# Mutating a nanobody against LptE

The starting design is a 118-residue nanobody (VHH) modelled against LptE from Betaproteobacteria, a lipoprotein involved in lipopolysaccharide assembly. It lies across a target strand and a neighbouring helix, making contact mainly through CDR1 and CDR2.

Target sequence: MSWSSRARLCALVVLTATLAACGFHLRGQATYVFSSVYVNVAGAPVFESELKRSLEGAGSAKLAPTAAAADVILNIPPIVDEKDVLSLSAGGSVREFSLLMRVGFRLHDKDGLDWLPPGEVVVRRSYTFNETEVLARDAEEQRLLREMQSDAIAQLIRRLQAAKRP

Starting design: EVQLVESGGGLVQPGGSLRLSCAASGFSFSSAYMSWVRQAPGKGLEWIGRISMLDNIQYNPSLKSLVTISRDNSKNTLYLQMNSLRAEDTATYYCARDEYGNYALDYWGQGTTVTVSS

Predicted complex (target, then binder):
């Protein structure tokens, strides 16, 4: 039993405990500077439903039933999404596709003052076209679409957490 | 082969509602963008709206208060709900595939006719 071996073990235990303690204290007091939000999403009912669930899951703000009842109004214009060819094989057939999702947003109060600069969340994914496995390609594309939507919502939530009273 | 078959058209009174269906086959429906287009008698084509693979919808601004587009991938079916119909909504309604979401409508159905008349 050497003195240096005990000191190294104790240092590792203390370091591990401090990292764990930091993890427990990373959550803030309130997630948002606003207490209530009215969510208005143009033409995207699935996105709107998942966004509302994520806002409620964060716990610090309530969904308002009307714009008049809310501290802030979140407006999301029609979401742009696209599927583009990225590359071709040597034979000229499509080899890779790009999926793009672009979510614009504006967060303002009833007086029209922005609590966050108007912005856009951009999510991009790609996948390789497999000419011999159509079902596997469709499954991968559907997985990426679900992941892209979740990613866009997560990014939007982080943007909303940076809001400041004007 | 790609096939699109519209149904649900007919005679409806002003102020009424109607839901059109488009049955799709011969392609991966869930991987396609889909559009509704209409043509009134003696008029040009009027785009109604487009639904993406994520169910994100862009509407013709002049029609967005009158229509709702949806899809059911388990049934390979595209829907158009129309409310508060007026005589000027009399038209043949087409569904069309926009495979890449670039408004290049490559396959069209035969259309279903909606007549709004008292």
């Amino acid at each position: 039993m050497s003195w240096s071996s005990r000191a190294r073990l104790c240092a590792l235990v203390v370091l591990t405990a401090t990292l764990a303690a930091c993890g427990f204290h990373l959550r803030g007091q309130a997630t948002y500077v606003f207490s209530s939000v009215y969510v208005n999403v143009a033409g995207a009912p699935v996105f709107e439903s998942e966004l509302k669930r994520s806002l409620e899951g964060a716990g610090s703000a309530k969904l308002a039933p009307t714009a008049a009842a809310a501290d802030v109004i979140l407006n999301i214009p029609p979401i742009v999404d696209e599927k583009d060819v990225l590359s071709l094989s040597a034979g000229g057939s499509v080899r890779e596709f790009s999926l793009l999702m672009r979510v614009g947003f504006r967060l303002h109060d009833k007086d029209g003052l922005d609590w966050l600069p108007p912005g856009e969340v951009v999510v991009r994914r790609s996948y390789t076209f497999n000419e011999t496995e159509v079902l596997a390609r469709d499954a991968e594309e559907q997985r990426l679409l679900r992941e892209m939507q979740s990613d866009a919502i997560a990014q939007l939530i982080r943007r909303l957490q940076a809001a400041k009273r004007p | 082969e790609v096939q699109l078959v519209e149904s649900g058209g007919g005679l409806v009174q002003p102020g009424g509602s109607l839901r059109l269906s488009c049955a799709a086959s011969g392609f991966s429906f869930s991987s396609a963008y889909m559009s509704w287009v209409r043509q009134a008698p003696g008029k040009g084509l009027e785009w109604i709206g487009r639904i993406s693979m994520l169910d994100n919808i862009q509407y013709n601004p002049s029609l967005k208060s009158l229509v709702t587009i949806s899809r059911d991938n388990s049934k390979n079916t595209l829907y158009l709900q129309m409310n508060s119909l007026r005589a000027e909504d009399t038209a043949t309604y087409y569904c069309a595939r926009d495979e890449y979401g670039n408004y290049a409508l490559d396959y069209w159905g035969q259309g279903t006719t909606v007549t709004v008349s008292s």

Numbering is sequential along each chain and follows no antibody scheme. On the strand, target Asp81 hydrogen-bonds with binder Tyr33, Ser52 and Asn56. On the helix, binder Ser28 and Ser31 meet an acidic patch formed by Asp138 and Glu141, while binder Met53 and Leu54 rest against Leu145. Binder Ile57 holds a target loop at Gly43, and Tyr100 in CDR3 lies against target Phe97.

All structures and effects on binding described here are computed predictions rather than measurements.

## S52K

Carrying S52K, the binder is predicted to bind less well than the starting design, which remains the incumbent, or best design so far. Binder Ser52 hydrogen-bonds to target Asp81, whereas the mutant cannot be placed with confidence. Lysine complements the aspartate's charge but is probably too long for the space.

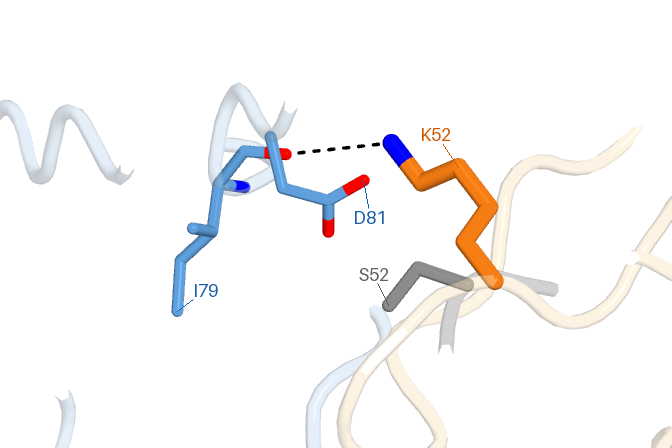
S52K beside target Ile79 and Asp81, with the old side chain gray, the new one orange and target residues blue. In every panel, a dashed line is a polar contact in that particular model; the text follows the consensus of the predictions, so the two can differ.

## S28P and S31D

Predicted affinity falls sharply from the incumbent's following S28P and S31D. Both CDR1 serines hydrogen-bond to target Asp138, and Ser31 also reaches target Glu141. Proline removes a hydroxyl and aspartate brings negative charge to an acidic patch, so either could explain why no reliable pose emerges.

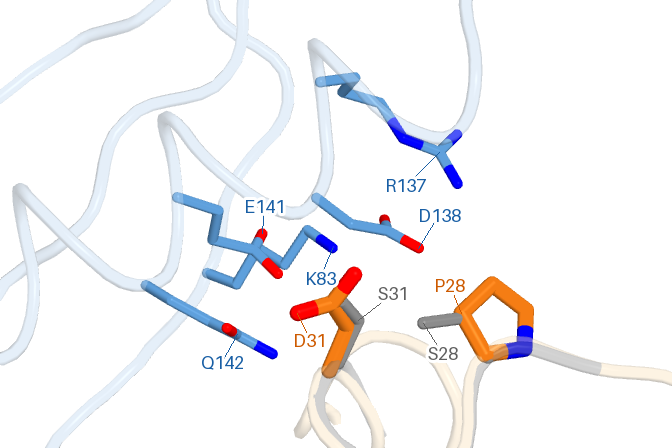
S28P and S31D laid onto the earlier design's pose, near target Asp138, Glu141 and Gln142.

## N56L

N56L produces weaker predicted binding than the incumbent's. Binder Asn56 sits against target Ile79 and hydrogen-bonds to Asp81. Leucine could suit the isoleucine but cannot make the polar contact, which may account for the loss, although the mutant's placement is uncertain.

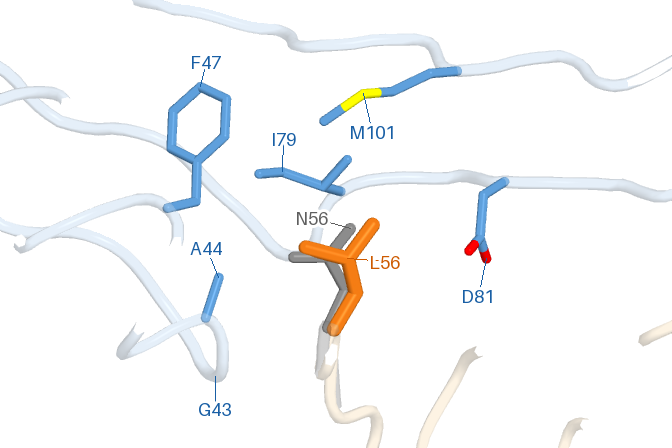
N56L among target Ala44, Phe47, Ile79, Asp81 and Met101.

## Y33D

Y33D greatly destabilizes the modelled complex. In the incumbent, Tyr33 of CDR1 lies on target Asp81 and Glu82, hydrogen-bonding to their backbone and to the Asp81 side chain. The mutant has no dependable pose, plausibly because these acidic residues repel the new carboxylate.

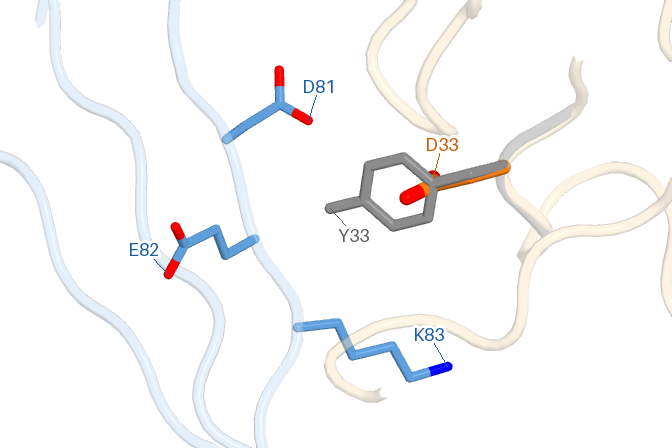
Y33D laid onto the earlier design's pose, beside target Asp81, Glu82 and Lys83.

## R50G and Y100T

With R50G and Y100T installed, the nanobody is expected to be an inferior binder to the incumbent. Binder Arg50 only grazes target Asp81, while binder Tyr100 leans on target Phe97. Losing either the positive charge or the aromatic ring could matter, but the mutant's pose is unresolved and the effects cannot be separated.

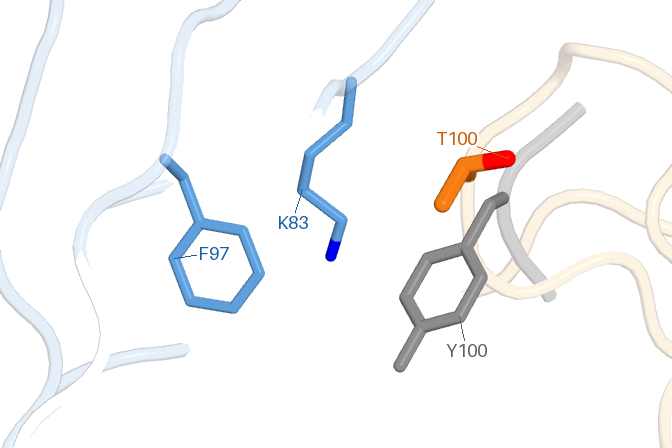
Y100T near target Lys83 and Phe97.

## M53N and Y100E

The M53N and Y100E mutant shows a large loss of predicted affinity. The incumbent's Met53 lies against target Lys83 and Leu145, and its Tyr100 against target Phe97. Both replacements trade nonpolar surface for a more polar group, a possible reason that the mutant finds no convincing position.

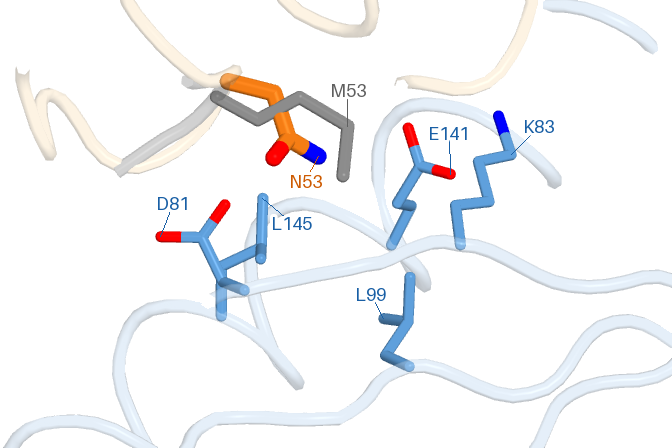
M53N laid onto the earlier design's pose, among target Lys83, Leu99 and Leu145.

## R50L and L54V

Carrying R50L and L54V, the binder is severely impaired in predicted binding, so the starting design is still the incumbent. Binder Leu54 reaches target Met101 and Leu145, and the shorter valine may fall short of them. R50L also removes a positive charge near target Asp81. The mutant's pose is uncertain, and neither mutation can be blamed alone.

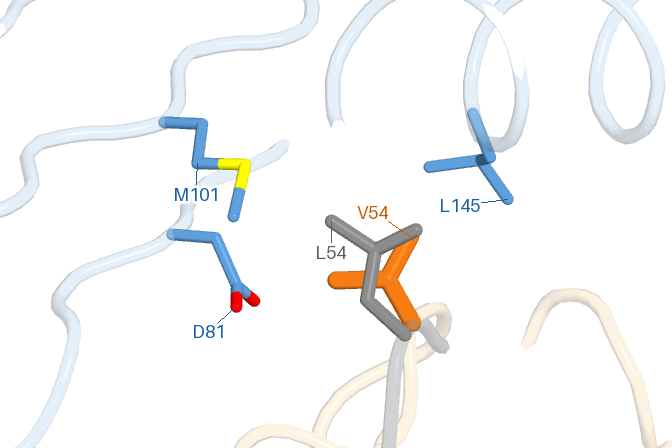
L54V laid onto the earlier design's pose, near target Asp81, Met101 and Leu145.

## N102K

Predicted affinity increases following N102K, and this mutant becomes the incumbent. Asn102 in CDR3 has no consistent partner, but the lysine forms salt bridges with target Glu82 and Asp84. Hydrogen bonds to the strand's backbone also appear, from binder Arg50 to target Asp81 and from the main chain of binder Tyr100 to target Lys83. The long, positive side chain seems to draw CDR3 onto this acidic strand.

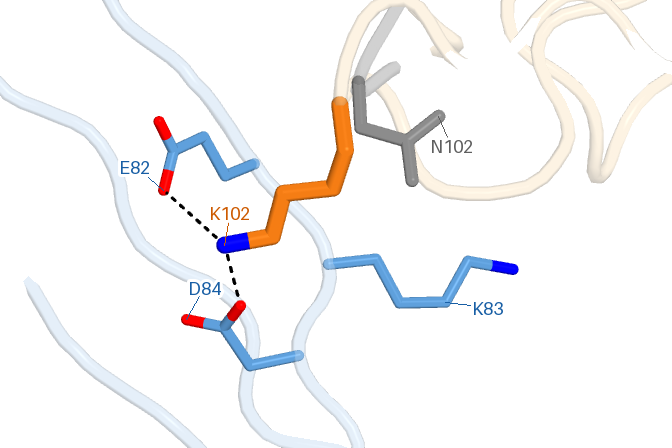
N102K beside target Glu82, Lys83 and Asp84.

## N56Y and Q58N

N56Y and Q58N produce much tighter predicted binding, and both join N102K in the incumbent. Binder Tyr56 gives up the asparagine's hydrogen bond to target Asp81, but nestles among target Ala44, Phe47, Ile79 and Met101 and hydrogen-bonds to Gln149. Binder Asn58 settles on target Pro78, which the glutamine only brushed, while a backbone hydrogen bond from binder Ser30 to target Gln142 disappears.

Tyrosine offers both a broad nonpolar face and a polar tip, which may explain the contrast with leucine. The gain nevertheless belongs to the pair of mutations.

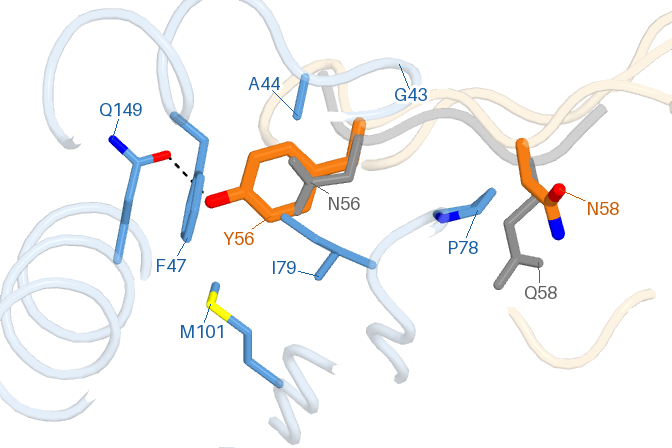
N56Y and Q58N among target Ala44, Phe47, Pro78, Ile79, Met101 and Gln149.

## R50Y and S52I

R50Y and S52I strongly destabilize the predicted complex. The incumbent's Arg50 now forms a salt bridge with target Asp81 and hydrogen-bonds to its backbone, and binder Ser52 bonds to the same residue. The mutant cannot be placed reliably, perhaps because the aspartate loses these partners and is crowded by less polar groups.

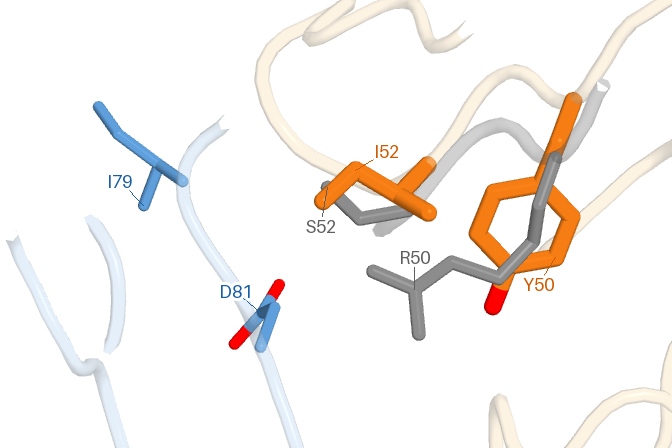
R50Y and S52I near target Ile79 and Asp81.

## S52K on the current incumbent

With S52K installed in this background, the nanobody is expected to be a far poorer binder. The serine's hydrogen bond to target Asp81 again gives way to an uncertain pose. The repeat suggests that small size matters more here than complementary charge.

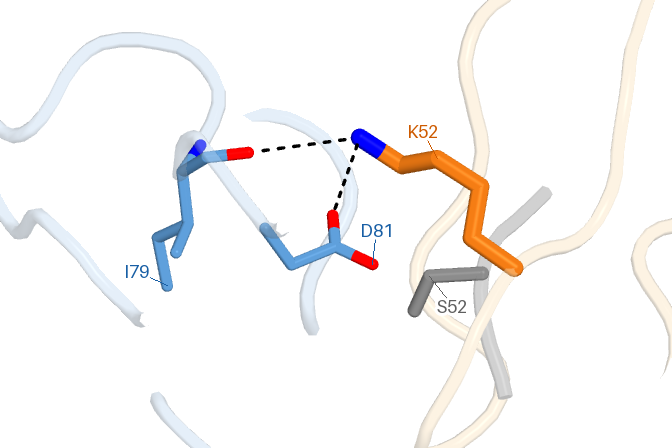
S52K beside target Ile79 and Asp81.

## Y33S and E99P

The Y33S and E99P mutant gains predicted affinity and becomes the incumbent. Binder Ser33 loses the tyrosine's contact with target Asp81 and Glu82, and binder Pro99, like the glutamate, only skims target Lys83. Nearby, binder Leu54 gains a backbone hydrogen bond to target Asp81 and contact with Gln149. Binder Met53 exchanges target Leu145 for Glu82, and binder Arg50 loses its bonds to Asp81.

These trades do not clearly explain the gain. Serine may let CDR2 settle without adding the charge that aspartate did, or proline may stiffen CDR3.

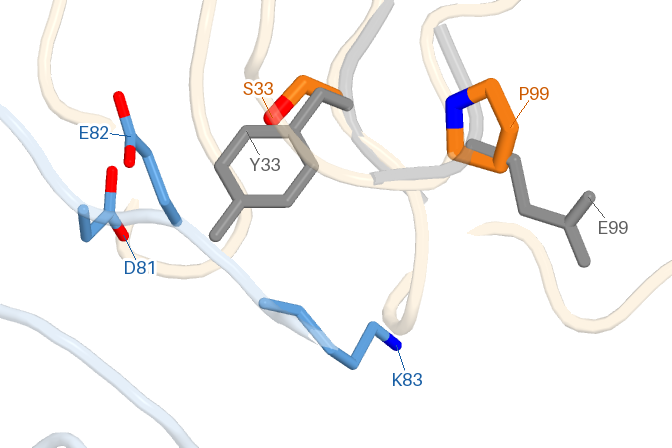
Y33S and E99P near target Asp81, Glu82 and Lys83.

## Y56N and P99D

Carrying Y56N and P99D, the binder is predicted to bind far less well than the incumbent. The reversion removes the ring that covers target Ala44, Phe47, Ile79 and Met101, along with the hydroxyl that reaches Gln149. This fits an important role for binder Tyr56, but the mutant's pose is unresolved and P99D also adds negative charge near the acidic strand.

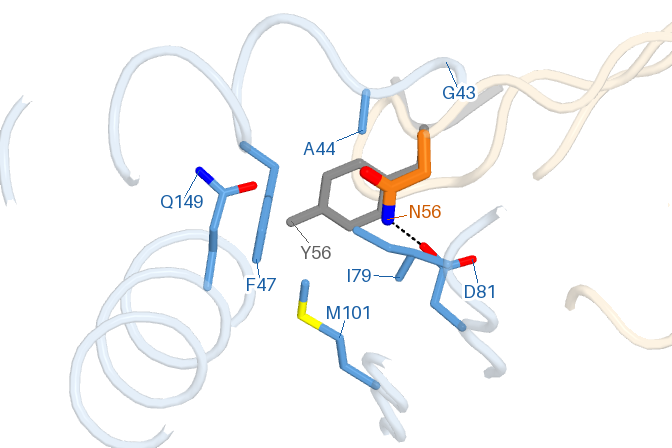
Y56N among target Ala44, Phe47, Ile79, Met101 and Gln149.

## L54W and N58K

Computed affinity drops steeply from the incumbent's following L54W and N58K. Binder Leu54 fits against target Leu145 and Gln149, and binder Asn58 against target Pro78. No trustworthy pose emerges for the mutant: tryptophan may be too bulky beside the helix, or lysine may suit the proline poorly.

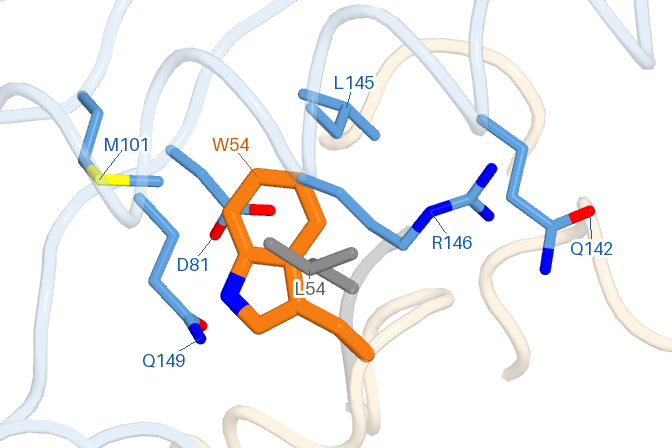
L54W near target Asp81, Met101, Leu145 and Gln149.

## S31D

S31D alone produces much weaker predicted binding than the incumbent's. Binder residue 31 keeps its backbone hydrogen bond to target Lys83, but a carboxylate now sits close to target Asp138 and Glu141, where the serine made hydrogen bonds. Binder Leu54 also loses contact with target Gln149. Charge repulsion is the likely cause, and it may also have affected the earlier pairing with S28P.

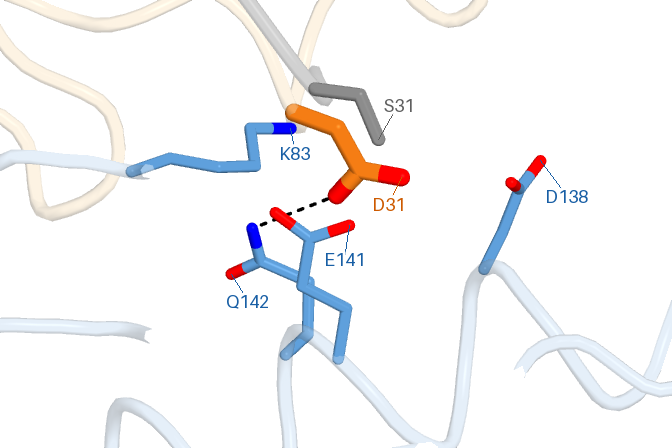
S31D beside target Lys83, Asp138, Glu141 and Gln142.

## S28K and L54F

S28K and L54F greatly destabilize the modelled complex relative to the incumbent. Binder Lys28 replaces a hydrogen bond to target Asp138 with a salt bridge. Binder Phe54 touches target Asp81, Met101, Leu145 and Met148, but lacks the leucine's backbone hydrogen bond to Asp81. Hydrogen bonds from binder Ser31 to target Asp138 and from the binder's Met53 backbone to target Gln142 also vanish. The larger side chains may win their contacts by displacing their neighbours.

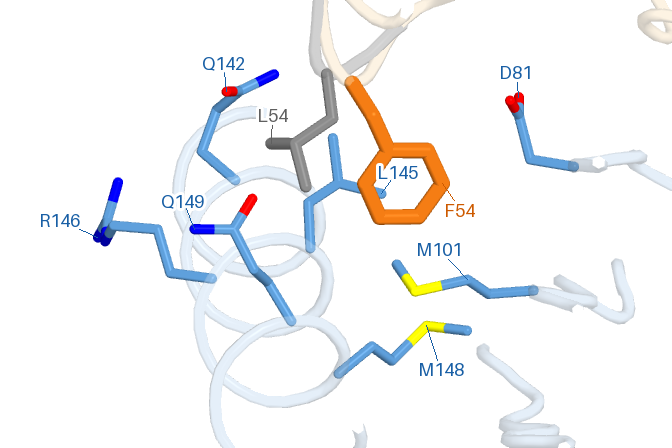
L54F among target Asp81, Met101, Leu145, Met148 and Gln149.

## R50Y and Y100F

With R50Y and Y100F installed, the nanobody is expected to be a roughly equivalent binder, and the incumbent stays. Binder position 50 makes only glancing contact before and after. Binder Phe100 keeps the backbone hydrogen bond and packing with target Lys83 but loses Val85. Elsewhere, binder Met53 gains a backbone hydrogen bond to target Asp81, and binder Tyr56 loses target Phe47. The arginine and the Tyr100 hydroxyl appear dispensable in this background, though opposing effects could cancel.

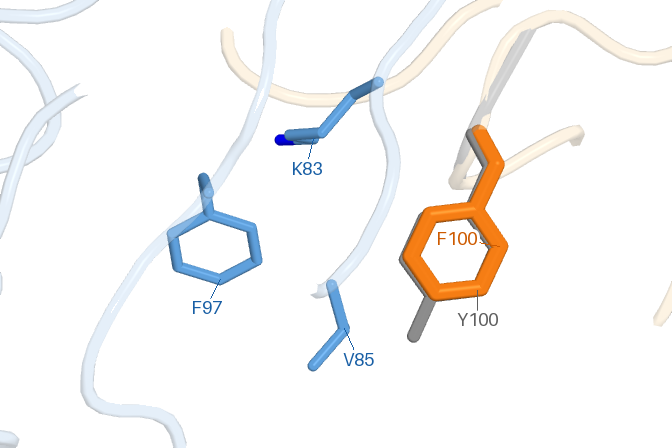
Y100F near target Lys83, Val85 and Phe97.

## The final design

The best design overall carries Y33S, N56Y, Q58N, E99P and N102K. Its interface is modelled with confidence, and its predicted binding is far better than that of the starting design.

Final sequence: EVQLVESGGGLVQPGGSLRLSCAASGFSFSSASMSWVRQAPGKGLEWIGRISMLDYINYNPSLKSLVTISRDNSKNTLYLQMNSLRAEDTATYYCARDPYGKYALDYWGQGTTVTVSS

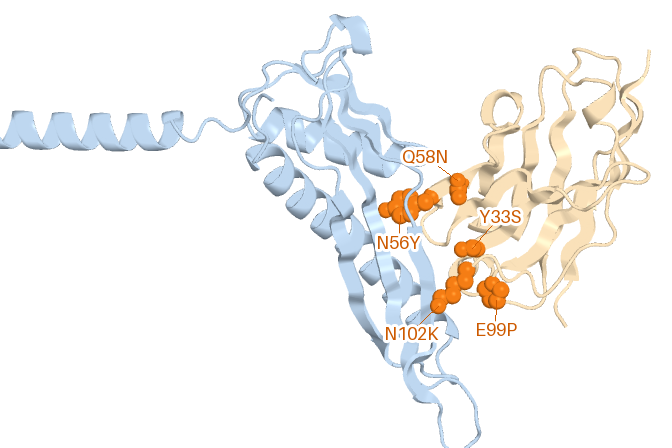
The whole final complex, with the target pale blue, the binder pale orange and the side chains that differ from the start as orange spheres.

## What LptE wants from a binder

The predictions favor a positive side chain at binder position 102, where lysine ends up against target Glu82 and salt-bridged to Asp84. They also favor tyrosine at 56, introduced with asparagine at 58, to cover the hydrophobic patch around target Ile79 and reach Gln149. Small hydrogen-bonding side chains suit binder positions 31 and 52, and probably 28, all of which face target carboxylates.

Binder Met53 and Leu54 provide packing from medium-sized nonpolar side chains, while Ile57 and an aromatic residue at 100 pair their backbones with the target's. Serine at 33 and proline at 99 are favored together despite making little direct contact.

The predictions disfavor aspartate at binder positions 31 and 33, lysine at 52 and leucine at 56. Both smaller and larger replacements for Leu54 also fare badly, though always alongside another mutation. Against this acidic surface, added positive charge appears to help only where it fits without disturbing existing hydrogen bonds.